# Side-chain changes in a nanobody against mycobacterial sigma-C

The starting design is a nanobody modelled with its framework face against a largely helical patch of the probable RNA polymerase sigma-C factor of Mycobacterium bovis.

Target sequence: MTATASDDEAVTALALSAAKGNGRALEAFIKATQQDVWRFVAYLSDVGSADDLTQETFLRAIGAIPRFSARSSARTWLLAIARHVVADHIRHVRSRPRTTRGARPEHLIDGDRHARGFEDLVEVTTMIADLTTDQREALLLTQLLGLSYADAAAVCGCPVGTIRSRVARARDALLADAEPDDLTG

Starting binder: QLQLVESGGGLVQAGGSLRLSCTASGSADSMGWFRQGPGKEREFVAVIVLDNGIIYYVDSVKGRFTISRDNAKNTLYLQMNSLKSEDTAVYYCAAFRESYSGSRSYWGKGTRVTVSS

The predicted pose of the binder on its target:
């Protein structure tokens, strides 16, 4: 599941053209990246918020893209924006008066998800539910979205060694929570 | 909290013009217009980056719509000329603001534009 370097290069070329004011390149960049953004924000937050968080991410990207200079790939740059959008969302949700850990019924039964692998989303979200936010981010960026550890570190604004330790701890936590397979023992 | 107040939507015949306004309660780093037509996803229409003046338009409105602002009134405008039935949508004002706690966005409630043939 590794994206080819030519795919990243093509997306980065679109972003550089958009940075010069090319509206067609901007539209193409959004279309080429919106699924990655949606998956990232959905897995990191929830399905019900994912459409709004995706749109928010692209609004901020439009405002920031004139300063994009390809110090990272455009995909990495965009996922960093998405990360901030999710962080703001989580902070906003936590500042509200709490409903007791109630279900999220509308978000879990929204039929607009028919073509996006809703069953995979539910399984992955359940598997990672007990990870810290930092661990979840590192795992999703490297294992689901296929970023290198260096690129994931750029997204998270941390050293590469921090990404390695977060991924390692995430994997340890997932193994500790895995159902025991009784191999007779 | 940045508040955005939109006005100027309405019913207009094809070929006609409308001017949308959006007044912000404070400063922003960029502002723009998005729209959502019947049965469609929301799309950007026009965005201006306020510190350097770079403007983007979606291709379908280029040459017909003009984004501008009045800094003294903290107001963003969208002049829409040569309107077509496909421009029918709810138009949303948006603003983007950097802060020490990260980037924030703000959305207006939207103003409906209906273009009749």
């Amino acid at each position: 599941m590794t994206a080819t370097a030519s795919d990243d290069e093509a997306v980065t070329a679109l972003a550089l053209s958009a940075a010069k004011g090319n509206g067609r390149a901007l539209e193409a960049f959004i279309k080429a990246t919106q699924q990655d953004v949606w998956r990232f924000v959905a897995y990191l937050s929830d399905v019900g918020s994912a459409d709004d968080l995706t749109q928010e991410t692209f609004l901020r990207a439009i405002g920031a893209i004139p300063r994009f200079s390809a110090r990272s790939s455009a995909r990495t740059w965009l996922l960093a924006i998405a990360r901030h959008v999710v962080a703001d969302h989580i902070r906003h949700v936590r500042s509200r008066p709490r409903t007791t850990r109630g279900a999220r019924p509308e978000h879990l039964i929204d039929g607009d998800r028919h073509a996006r692998g809703f069953e995979d989303l539910v399984e992955v979200t359940t598997m990672i539910a007990d990870l810290t936010t930092d661990q979840r981010e590192a795992l999703l960026l490297t294992q689901l979205l296929g970023l290198s550890y260096a690129d994931a570190a750029a997204v998270c604004g941390c050293p590469v060694g921090t990404i390695r330790s977060r991924v390692a701890r995430a994997r340890d936590a997932l193994l500790a929570d895995a159902e025991p397979d009784d191999l007779t023992g | 909290q940045l508040q955005l107040v939109e006005s100027g939507g309405g019913l207009v015949q094809a070929g006609g013009s409308l001017r949308l306004s959006c007044t912000a309660s404070g400063s922003a780093d960029s502002m723009g217009w998005f729209r959502q037509g019947p049965g469609k996803e929301r799309e950007f229409v026009a965005v201006i980056v306020l510190d350097n003046g770079i403007i983007y338009y979606v291709d379908s409105v280029k040459g017909r719509f003009t984004i501008s602002r009045d800094n003294a009134k903290n107001t963003l405008y969208l002049q829409m000329n040569s309107l077509k039935s496909e421009d029918t949508a709810v138009y949303y004002c948006a603003a983007f603001r950097e802060s020490y706690s990260g980037s924030r966005s703000y959305w207006g409630k939207g103003t409906r534009v209906t273009v009749s043939s």

Numbering is sequential along each chain, not by an antibody scheme. Binder F34, F44, V47, A94 and W107 cover the hydrophobic surface formed by target L26, L59 and I62, while binder V49, I54 and Y56 gather around target P66. Binder D59 forms a salt bridge with target R24. All structures and effects on binding described here come from computation, not experiment.

Each design alters the parent, meaning the best binder so far, and changed residues always belong to the binder.

## 1. G102D

G102 has no stable contact with the target. In terms of predicted binding, G102D leaves the binder on par with the parent, which is retained. The aspartate cannot be placed reliably.

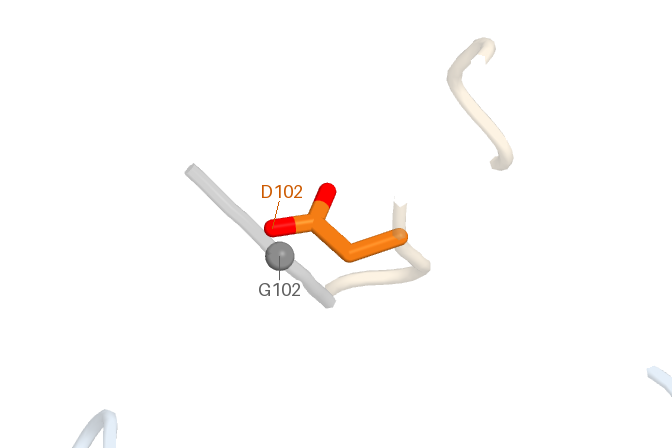
G102D, with no target residue near enough to draw; close-ups show old side chains in gray, new ones in orange and target residues in blue. Dashes in these pictures mark polar contacts in a single prediction; only those that persist from model to model count as bonds in the text.

## 2. I54V+S105E

I54 rests on target P66, and S105 hydrogen-bonds to target E56. Consider I54V+S105E, which is predicted to worsen binding. No dependable structure emerges; glutamate may repel E56, or the shorter valine may cover P66 less well.

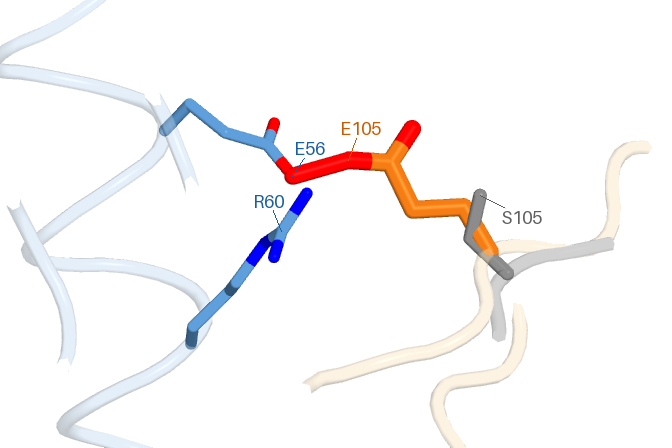
S105E with target E56 and R60, the parent overlaid on the new pose.

## 3. I54Y+F96Y

I54 lies against target P66, and F96 against target R60. If both become tyrosine, the complex is expected to form less readily. Its geometry is uncertain, and this pair alone cannot show which change is responsible.

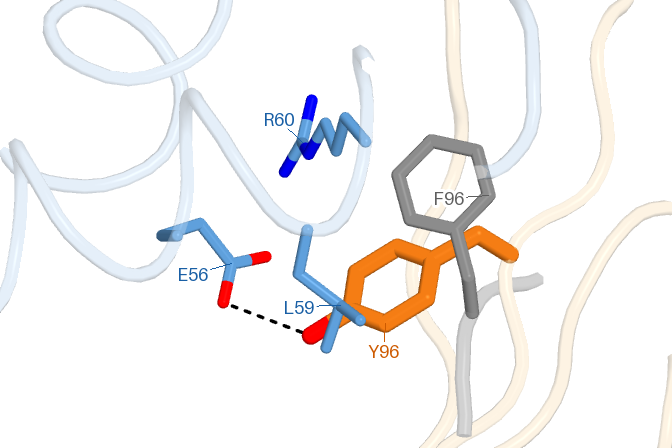
F96Y with target E56, L59 and R60.

## 4. E98Y+S105H

E98 grazes target R67, while S105 hydrogen-bonds to target E56. With E98Y+S105H in the binder, predicted affinity falls. The binder's placement is unresolved, but losing either the serine's bonding or an acid near R67 could contribute.

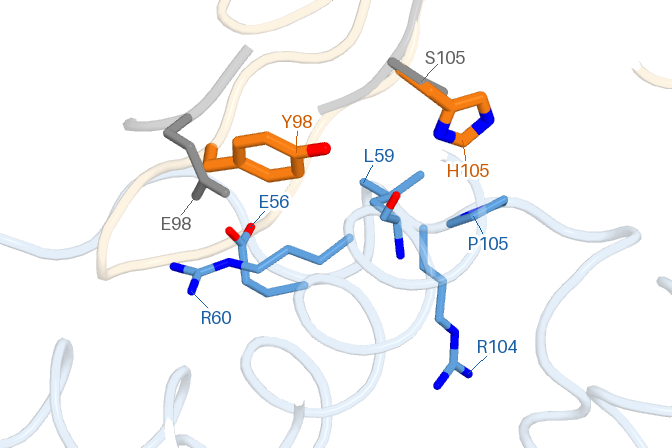
E98Y+S105H with target E56, L59, R60, R104 and P105, the parent overlaid on the new pose.

## 5. S101W

S101 only brushes target D88 and R91. Judged against the parent, S101W confers diminished binding in the model. No reliable arrangement is found, though a bulky indole may suit these charged neighbours poorly.

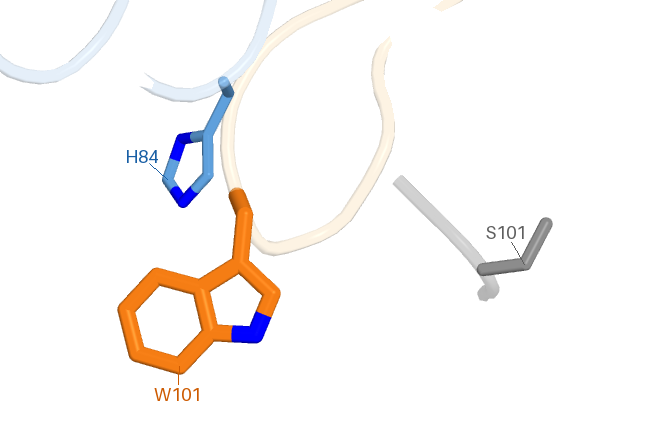
S101W with target H84, the parent overlaid on the new pose.

## 6. V47E

V47 sits against target I62. For predicted binding, V47E makes the binder inferior to the parent. The resulting structure is uncertain, but burying a carboxylate in the hydrophobic patch would probably cost hydration without supplying a compensating partner.

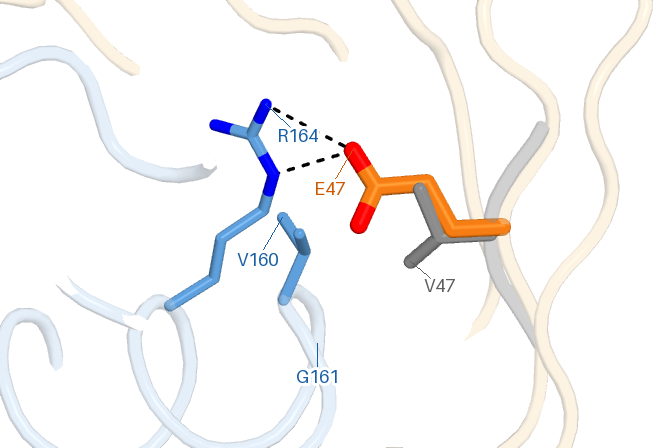
V47E with target V160, G161 and R164, the parent overlaid on the new pose.

## 7. F96Y+G102D

F96 contacts target R60, whereas G102 has no regular partner. Together, F96Y+G102D improves computed binding, and this design becomes the parent.

Y96 still lies against R60, and D102 makes no lasting contact. Since G102D alone is neutral, tyrosine is the likelier contributor, perhaps because it keeps the ring while adding a polar group beside arginine. This also casts suspicion on I54Y in design 3.

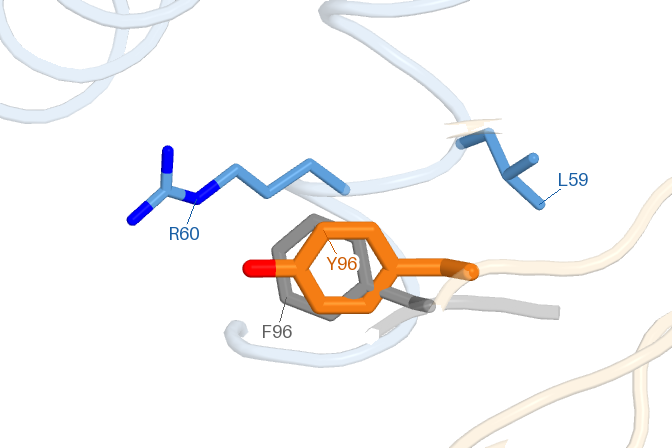
F96Y with target L59 and R60.

## 8. Y56V

Y56 hydrogen-bonds to the backbone of target A18 and touches target G21, L26 and I62. If the binder undergoes Y56V, the complex is predicted to form less readily. Valine keeps G21 and L26 but loses the hydrogen bond and I62, suggesting that tyrosine's reach and hydroxyl matter.

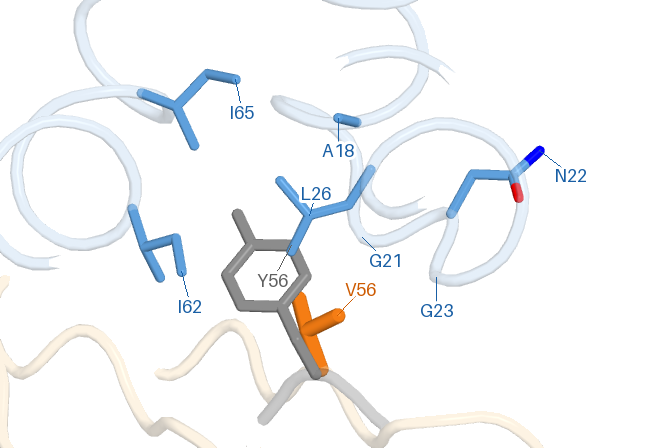
Y56V with target A18, G21, L26, I62 and their neighbours.

## 9. I55T+R104Y

I55 skims target G21, and binder R104 hydrogen-bonds to target H92. When I55T+R104Y is introduced, predicted affinity holds, and the parent stays.

T55 grazes target G23, and Y104 has no stable partner. The binder shifts, gaining a salt bridge from its D29 to target R67 but losing the bond from its Y56 to target A18. Such gains and losses may cancel.

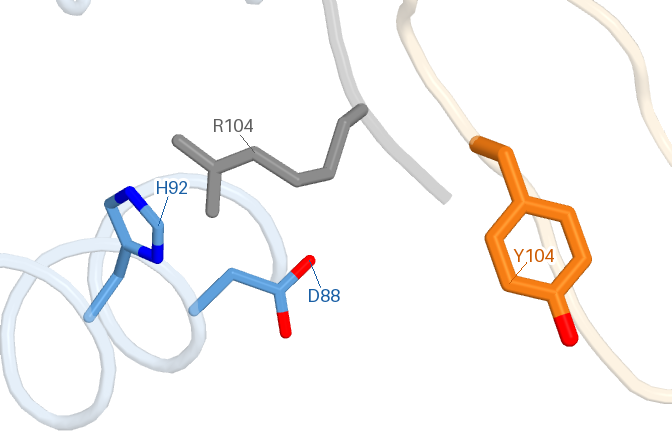
R104Y with target D88 and H92.

## 10. S105R

In this parent, S105 lightly contacts target E56 and L59. Compared with the parent, S105R confers weaker predicted binding.

Arginine forms a salt bridge with E56 but approaches the like-charged target R60. The binder moves, its F44 and V47 leaving target I62 and its Y56 losing the bond to target A18. The new ion pair apparently cannot repay this disruption.

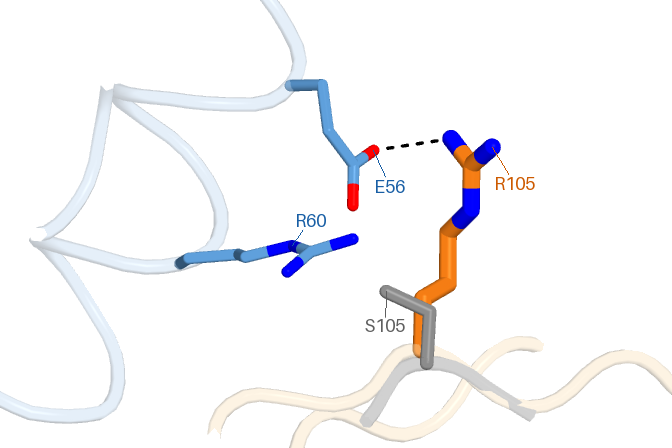
S105R with target E56 and R60, the parent overlaid on the new pose.

## 11. Y96W

Y96 leans on target R60. In terms of modelled binding, Y96W probably makes the binder inferior to the parent. Tryptophan keeps R60 and also reaches target G63 and A64, so the contacts do not explain the apparent loss.

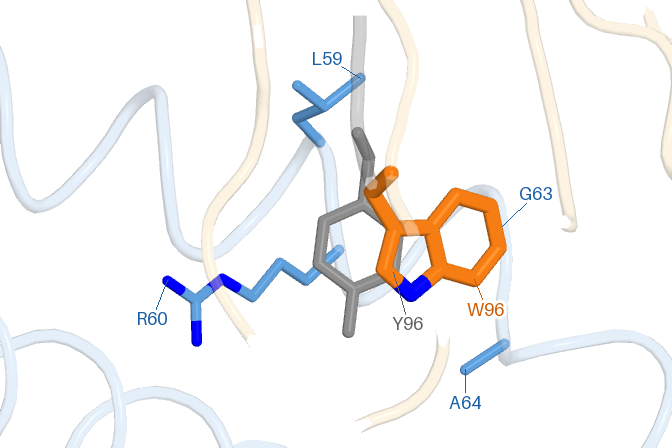
Y96W with target L59, R60, G63 and A64.

## 12. N52S

N52 makes only glancing contact with target P66. Consider N52S, which greatly improves predicted binding and is carried forward. Serine touches P66 just as lightly. An effect on loop shape is conceivable, but the contacts offer no explanation.

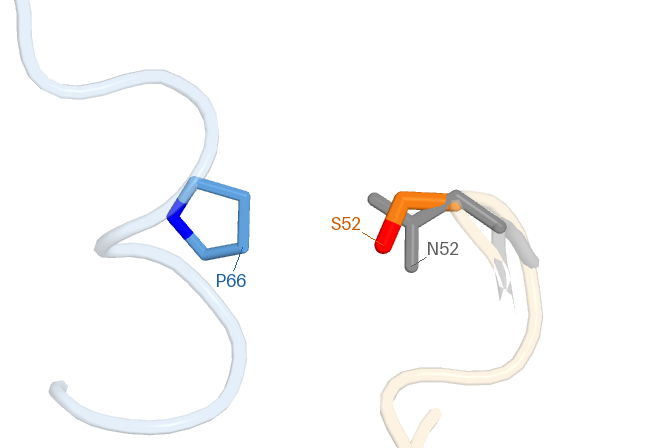
N52S with target P66.

## 13. Y56L+S105R

Y56 bonds to the target A18 backbone and nestles among target G21, L26, I62 and I65; S105 bonds to target E56 and touches L59. After Y56L+S105R, the complex is expected to form far less readily. No trustworthy structure results, but leucine cannot supply tyrosine's hydrogen bond, and S105R is already unfavorable alone.

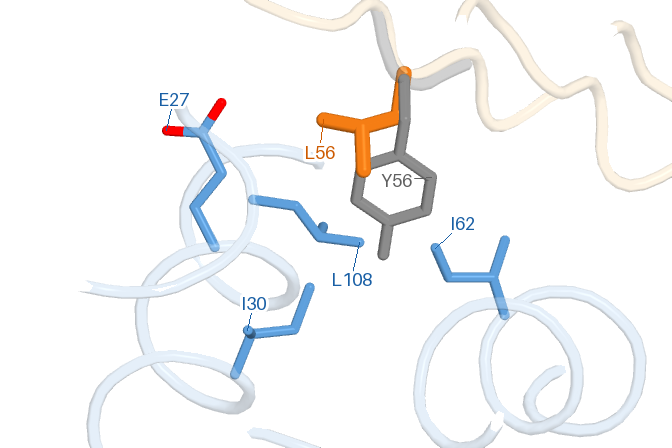
Y56L with target E27, I30, I62 and L108, the parent overlaid on the new pose.

## 14. S30V+S99T

S30 grazes target G63, and S99 has no consistent contact. With S30V+S99T in place, computed affinity holds, and neither change is kept. V30 only brushes target L59 and G63 while T99 remains free, suggesting that both positions are peripheral.

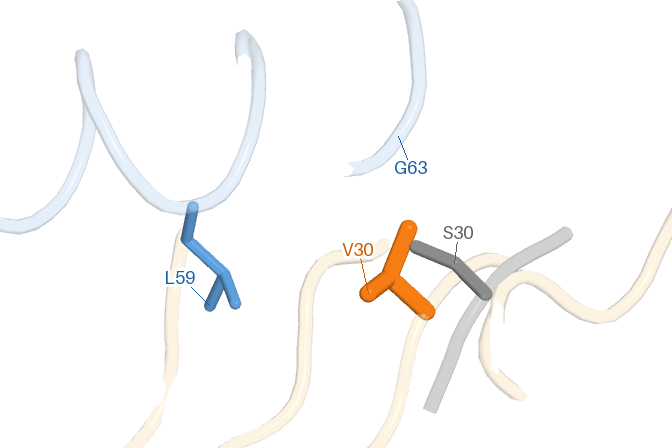
S30V with target L59 and G63.

## 15. L50I+S52N

L50 has no persistent target partner, and S52 skims target P66. Judged against the parent, L50I+S52N confers greatly diminished predicted binding.

Local contacts are unchanged, yet binder F44 loses target L26, E27 and I30. Restoring asparagine, introducing a β-branched isoleucine, or both may alter how the binder seats.

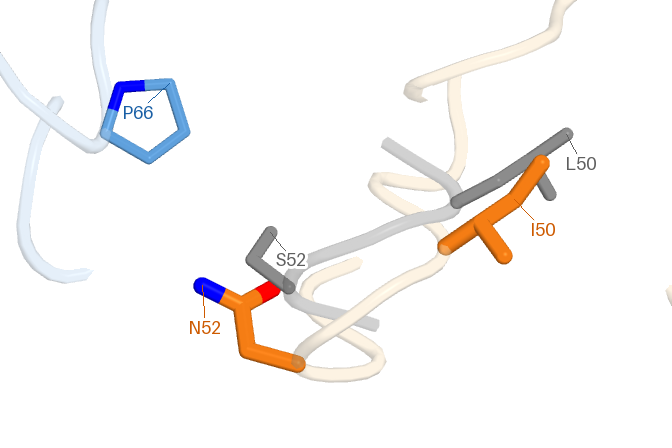
L50I+S52N with target P66.

## 16. A95L

A95 scarcely reaches target L59. For predicted binding, A95L makes the binder superior to the parent, which it replaces.

Leucine's own contact with L59 remains marginal, but binder F34 gains target I62, binder W107 gains target Q55, and binder E41 hydrogen-bonds to target Q34. The benefit therefore seems indirect, perhaps through repositioning of neighbouring side chains.

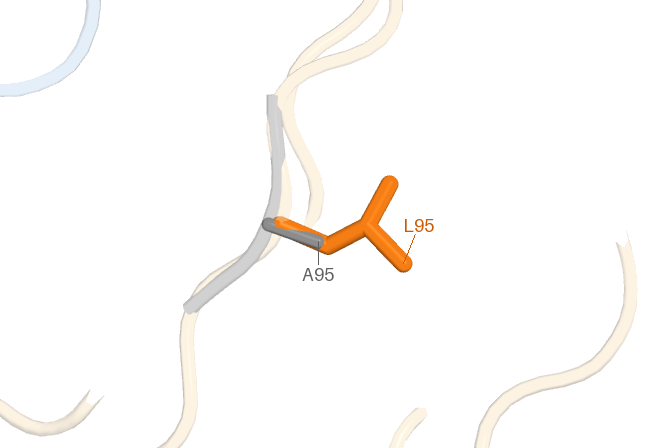
A95L, with no target residue near enough to draw.

## 17. Y100S

Y100 has no settled contact with the target. Consider Y100S, which leaves computed binding about the same and is not adopted. Serine also finds no partner, so the ring appears dispensable, although some contacts rearrange elsewhere.

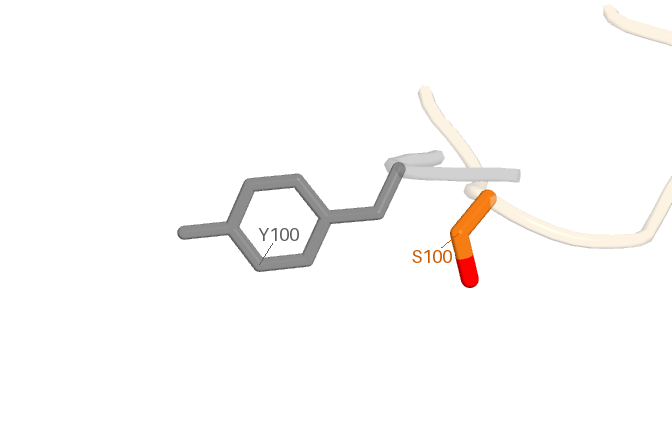
Y100S, with no target residue near enough to draw.

## 18. Y56I+S105A

Y56 now contacts target G21, N22, L26, I62, I65 and P66 and bonds to the A18 backbone; S105 bonds to target E56. If the binder undergoes Y56I+S105A, the complex is predicted to form far less readily. The new contacts are uncertain, but losing both hydroxyls and a well-enclosed ring is a plausible cause.

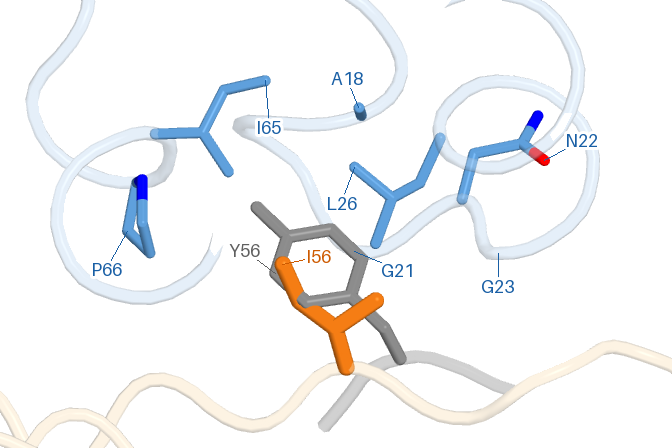
Y56I with target A18, G21, L26, I65, P66 and their neighbours.

## 19. S52N

S52 remains at the fringe of target P66. When S52N is introduced alone, predicted affinity holds, and the parent is retained.

Asparagine likewise just grazes P66. Serine's advantage in design 12 thus seems to depend on context, possibly on whether L95 is present, and design 15 cannot be blamed on L50I alone.

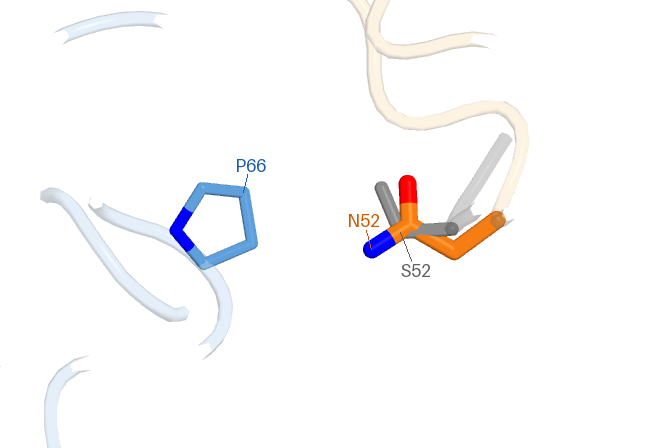
S52N with target P66.

## What the target wants from a binder

The best binder is design 16, which carries N52S+A95L+F96Y+G102D and is predicted to bind far better than the start, in a confidently modelled complex.

Final binder: QLQLVESGGGLVQAGGSLRLSCTASGSADSMGWFRQGPGKEREFVAVIVLDSGIIYYVDSVKGRFTISRDNAKNTLYLQMNSLKSEDTAVYYCALYRESYSDSRSYWGKGTRVTVSS

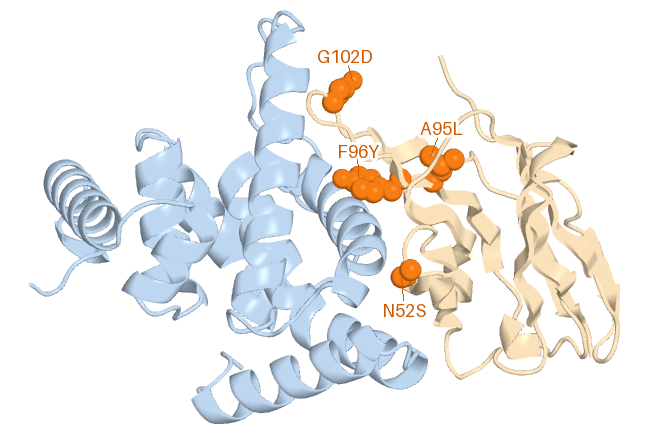
The final complex, with the target pale blue, the binder pale orange and side chains that differ from the start as orange spheres.

The predictions favor a hydrophobic centre, with binder F34, F44, V47, A94 and W107 covering target L26, I30, L59 and I62, and the binder's aliphatic V49 and I54 against target P66. Binder position 56 prefers tyrosine, whose ring packs widely while its hydroxyl reaches the target A18 backbone. Tyrosine also suits binder position 96, beside target R60, and a small hydrogen-bonding serine suits 105, beside target E56.

Around this centre, binder E41, D51 and D59 form salt bridges with target R113, R67 and R24, respectively. Binder L95 and, in some backgrounds, S52 appear to help indirectly.

The predictions argue against an acid at binder position 47, aliphatic replacements at 56, large or charged residues at 105, and tryptophan at 101 and probably 96. They do not favor an added salt bridge that comes at the expense of the central packing.